# Editing a minibinder against a C-type lectin domain protein

The target is C-type lectin domain family 4 member E-like isoform X3, from Neoarius graeffei.

Target sequence: MSIRLAMSQNGFDRVEMVVDIYESTYAIRDHDHDTTQEDGNTKKYLQIQQSVRDIKNGWIYFSSNLYYKSTEKKNWIESRKDCREREGDLVIIKSKEEQEFISETLLSTEAWIGLSDSDTEGMWKWVDGTELINGDRYWSNGEPNNADGNENCAIAGYIPSTIREKSDLLKKWNDLNCSQAIRWICEKKCFI

Starting binder: MSSSSKAGYMTLKIHKNGRPYLTLEEPLDPDSEEPPRYYVVDPDGNEREITEEEYEEMLRRLL

Structure prediction before any mutation:
Amino acid sequence: MSIRLAMSQNGFDRVEMVVDIYESTYAIRDHDHDTTQEDGNTKKYLQIQQSVRDIKNGWIYFSSNLYYKSTEKKNWIESRKDCREREGDLVIIKSKEEQEFISETLLSTEAWIGLSDSDTEGMWKWVDGTELINGDRYWSNGEPNNADGNENCAIAGYIPSTIREKSDLLKKWNDLNCSQAIRWICEKKCFI
Amino acid sequence: MSSSSKAGYMTLKIHKNGRPYLTLEEPLDPDSEEPPRYYVVDPDGNEREITEEEYEEMLRRLL
């Protein structure tokens, strides 16, 4: 599966999806196995159709995932609920490449990401239950700095209006009170 | 710029065993009233416009 996107000053100018389907060569005489190979191709095609619908509805493809940035603002809990109703969850940022893509493409404004320390203060966990450990950390300088307070949820994408540090082009993370209403980013697997 | 896709459109290309086979083309603009267009690609790479019914039948046989 490959997806190519062309951006314009008003958004995507064109979308091209290329899908390879390999035809079954099994003889039909095997009654016990005829439907299994056809069911596999049918399931793949249905997943492609769903991905096409998602892209038409504003989801953006990157590296085997689809990403959606809300136009509405909600607190962290309700934002997560919206993502789950869309068959995904709040975004998990696993690599520098993913952070760069999100920063460049989706962070015109700040947004909730799928990271909180609500269970144990100072221990940040992704919405899939994994801990934020060594490796890809994109906190802004001095963040998170209110670990004892009411700031138990993470946002990405804040750049001060007067950019004093060009090094913050990655639009890094800050902690924020989970009850604040801001935009959010959903992520789900693209199975094509 | 060389592109196999048409500006303003979403293009889905179905390859059969690694070779171009079927193409679906539809507007990106959700307000467009332009209908989707469907094509078959022969082994020489030539495209021919087909009906939605022909496209769906050929795709069903592939799946």

Every structure and every effect on binding described here comes from computation, not experiment.

## S4Y+E26D+L28D

Following S4Y+E26D+L28D, the complex is predicted to be far less stable, so the starting design stays. Originally, binder S4 hydrogen-bonds to target E16, binder E26 forms a salt bridge with target K56, and binder L28 rests against target R14 and V15. The variant has no reliable pose. Putting a charge beside valine may be costly, but the three edits cannot be separated.

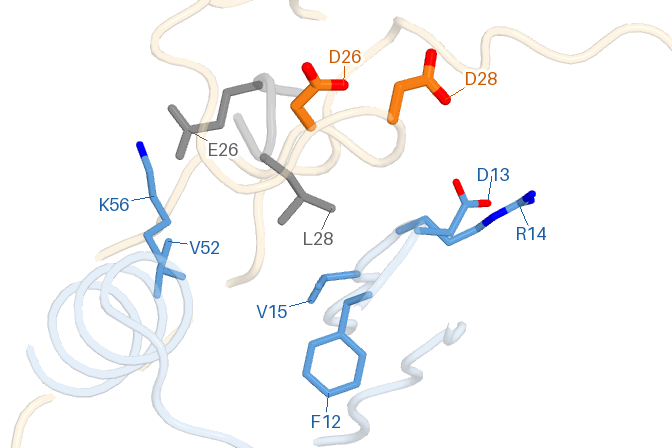
L28D and E26D overlaid on the earlier pose near target R14, V15 and K56, with old side chains gray, new ones orange and target residues blue. Throughout, dashed lines are the polar contacts of just the one model drawn; only those that persist from model to model count as bonds in the text.

## I14A+L59I+L62K

With I14A+L59I+L62K, predicted affinity decreases relative to the starting design, and the edits are dropped. Binder I14 in the first strand touches target V19, while helix residues L59 and L62 cover target Y45, I21 and E23. Shrinking, reshaping and charging these side chains together plausibly weakens hydrophobic packing, though no dependable pose emerges to confirm it.

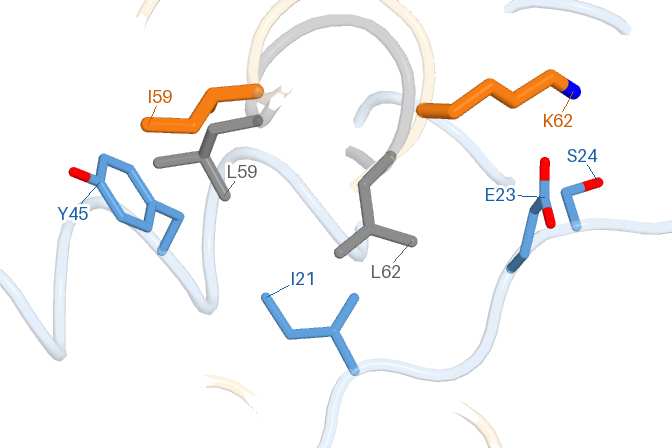
L62K and L59I overlaid on the earlier pose near target I21, E23 and Y45.

## Y55M

Carrying Y55M, the binder is expected to be much weaker than the starting design, which is retained. This helix tyrosine has no consistent target contact, and the variant's placement is uncertain, so contacts do not explain the loss.

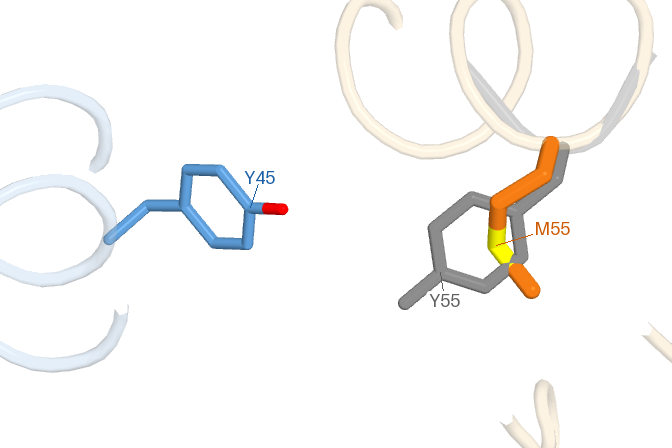
Y55M overlaid on the earlier pose near target Y45.

## S5F

The S5F edit decreases the binder's computed affinity and is discarded. Binder S5, in the N-terminal loop, makes a backbone hydrogen bond to target R14 and lies against E16. A bulky ring may fit this polar spot poorly, but there is no trustworthy pose to check.

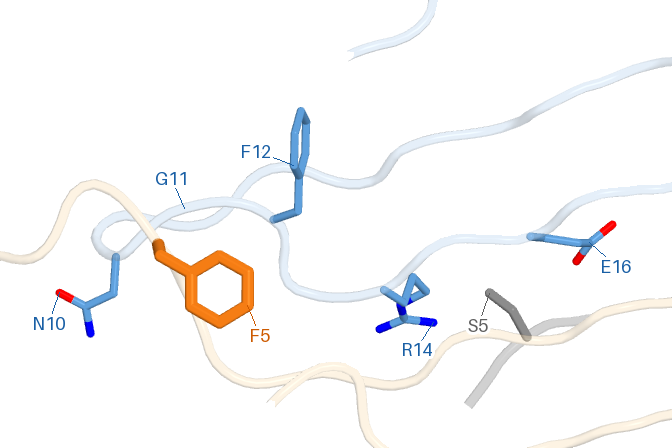
S5F overlaid on the earlier pose near target R14 and E16.

## E26K

E26K is predicted to be strongly favorable and gives the best design so far. This second-strand position gives up its salt bridge with target K56 and instead lies against target I55 and G58. Binder M10 gains target I60 and Y61, and binder L24 gains I55, while the L59 contact with target Y45 and the L63 hydrogen bond to target N41 disappear. The edit may let the binder settle onto a better hydrophobic surface, outweighing the lost ion pair.

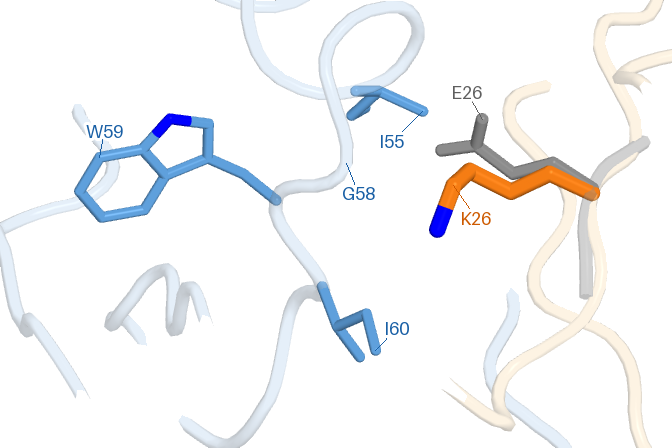
E26K near target I55, G58 and W59, with the old binder overlaid on the new pose.

## G8R+M10L+K16R

Upon G8R+M10L+K16R, the complex is expected to form far less readily than with E26K alone, so none is kept. Binder R8 trades glycine's backbone pairing with target D13 for a hydrogen bond to the E104 backbone. Binder R16 adds a salt bridge to target E23. However, binder L10 touches only target V15, whereas methionine also reaches I55, I60 and Y61. That lost packing is a likely culprit, although it is not tested alone.

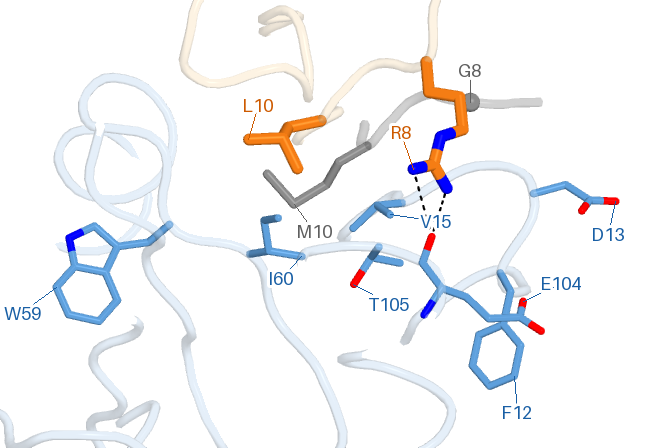
M10L and G8R near target D13, V15, I60 and E104.

## K16L+E52I+E56Q

Following K16L+E52I+E56Q, the modelled complex is much less stable, and the E26K design remains. Binder K16 only grazes target I21, but helix residues E52 and E56 both form salt bridges with target K56. Removing both acids could leave that lysine without a charged partner. This is tentative, given three edits and no reliable pose.

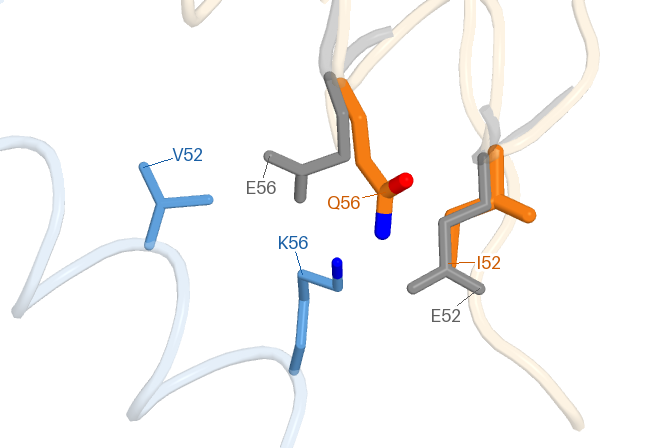
E56Q and E52I overlaid on the earlier pose near target V52 and K56.

## K13H

With K13H, predicted affinity is about that of the best design so far, and lysine stays. Histidine loses the salt bridge to target E16 but preserves the contact with V18 and the backbone hydrogen bonds to M17 and V19. Strand pairing apparently matters more here than the ion pair.

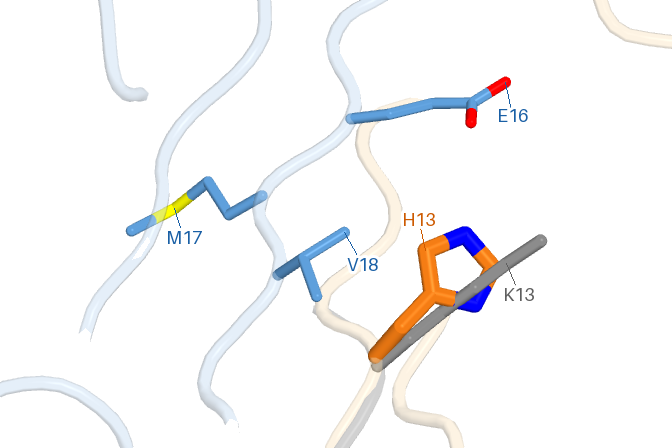
K13H near target E16, M17 and V18.

## A7K+T11F+E52N

Carrying A7K+T11F+E52N, the binder is predicted to be stronger than the best design so far, and all three edits go forward. Binder F11 retains backbone pairing with target V15 and M17 and adds packing against R14 and E16, whose long side chains can support a ring. Binder N52 swaps a salt bridge to target K56 for a hydrogen bond, while binder K7 only brushes target D13. The backbone bond to D13 moves from binder G8 to Y9. F11 is a plausible contributor, but the credit belongs to the set.

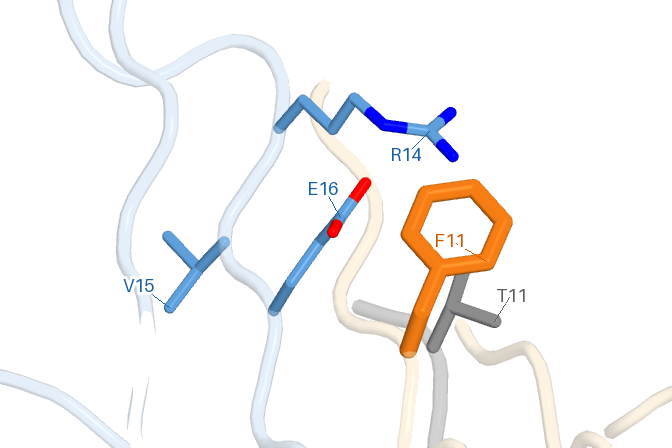
T11F near target R14, V15 and E16.

## E56D

The E56D edit increases computed affinity and joins the best design so far. The shorter acid keeps the salt bridge to target K56. Binder H15 gains a hydrogen bond to target D20, while a few contacts fade, including binder L12 with target I55. Aspartate may hold the ion pair with less flexibility to lose, but the contacts do not settle the reason.

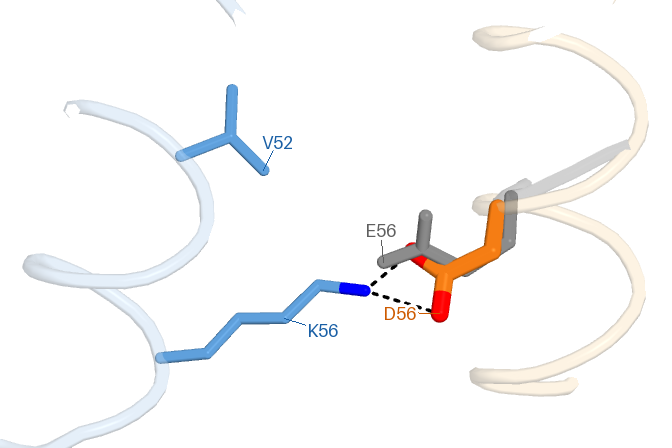
E56D near target V52 and K56.

## K7R

K7R has essentially no predicted effect and is not adopted. Arginine turns a glancing contact with target D13 into a salt bridge, and binder S4, K6 and G8 gain backbone hydrogen bonds to target R14 or D13. Solvent exposure and the cost of ordering a loop may cancel these gains.

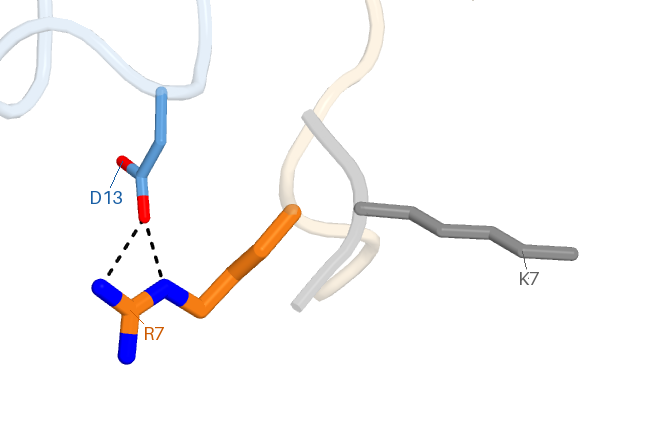
K7R near target D13, with the old binder overlaid on the new pose.

## F11L+D29K+P30Q

Upon F11L+D29K+P30Q, the complex is expected to form less readily, so the edits are dropped. Binder L11 keeps the strand pairing but loses the ring's packing on target R14 and E16, and binder M10 loses target I60. In the binder loop, position 29 stays peripheral, while Q30 preserves contact with target K69 and L106 and adds a hydrogen bond to the K69 backbone. Reduced packing or the loss of proline's rigidity could be responsible.

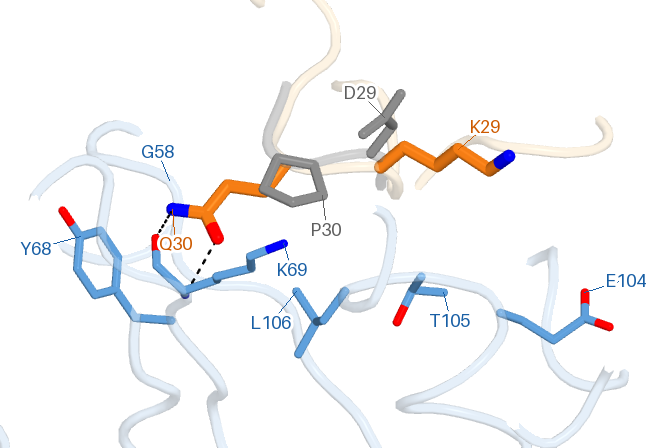
P30Q and D29K near target K69, T105 and L106.

## D56K

Following D56K, the predicted complex is far less stable, and aspartate is retained. The salt bridge to target K56 disappears and the pose shifts, with the binder's new lysine hydrogen-bonding to target S63. Binder M10 loses target I55, I60 and Y61, although binder L12 and I14 find new contacts. Repulsion between the two lysines probably drives the rearrangement.

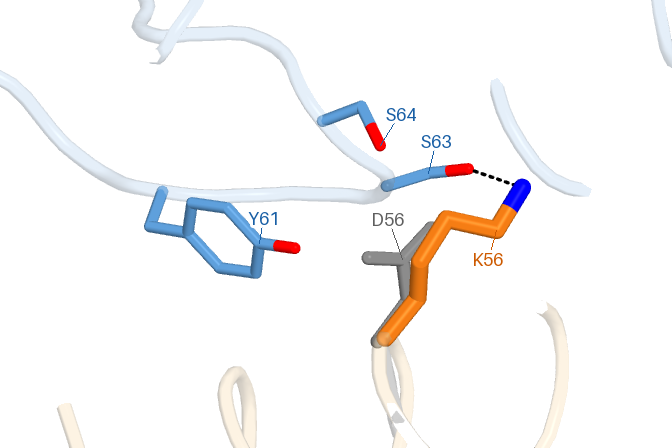
D56K near target Y61, S63 and S64, with the old binder overlaid on the new pose.

## L12R

With L12R, computed affinity falls sharply against the best design so far, so leucine stays. Binder L12 sits against target M17 and V52. The variant has no dependable pose, but burying a long, charged side chain among these nonpolar residues is likely to be expensive.

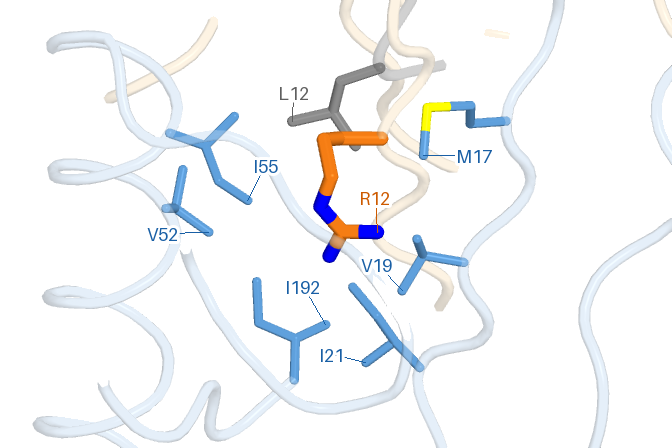
L12R overlaid on the earlier pose near target M17, V19 and V52.

## K26A

Carrying K26A, the binder is expected to bind about as well as the best design so far, and the edit is not kept. Binder K26 by now hydrogen-bonds to the backbone of target I55 and W59, whereas alanine only skims I55. Binder L12 and L24 gain contacts with target I55 and V52, respectively. The earlier E26K gain may therefore owe more to removing glutamate than to adding lysine.

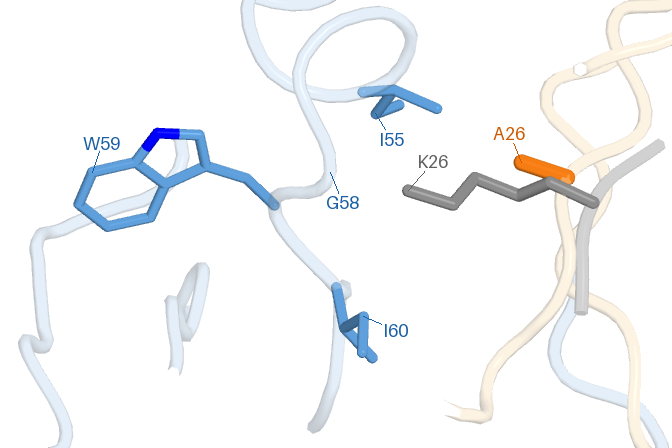
K26A near target I55, G58 and W59.

## The resulting design

The best design overall carries A7K+T11F+E26K+E52N+E56D. It is predicted to bind far better than the start, with a confidently modelled interface.

Final binder: MSSSSKKGYMFLKIHKNGRPYLTLEKPLDPDSEEPPRYYVVDPDGNEREITNEEYDEMLRRLL

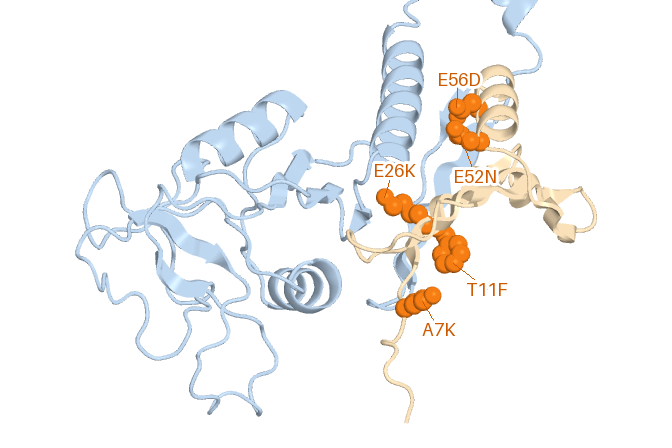
The final complex, with the target pale blue, the binder pale orange and side chains that differ from the start as orange spheres.

## What this target wants

The predictions favor a binder strand, Y9 through H15 and continuing to N17, that pairs its backbone with target D13 through I21. Along it, they favor hydrophobic side chains: M10 reaching target I55, I60 and Y61, and L12 against M17 and V52. F11 over target R14 and E16 also looks useful, though the evidence for positions 10 and 11 comes from combined edits. Binder L24, L28, P30, L59, L62 and L63 extend the packing.

Target K56 is best met by an acid at binder position 56, with aspartate ahead of glutamate, supported by N52 and Y55. Binder position 26 does well with lysine or alanine.

The predictions argue against arginine at binder position 12, lysine at 56, glutamate at 26, phenylalanine at 5 and methionine at 55. Salt bridges from binder positions 7 and 13 make little computed difference, so strand pairing and hydrophobic packing deserve priority over extra ion pairs.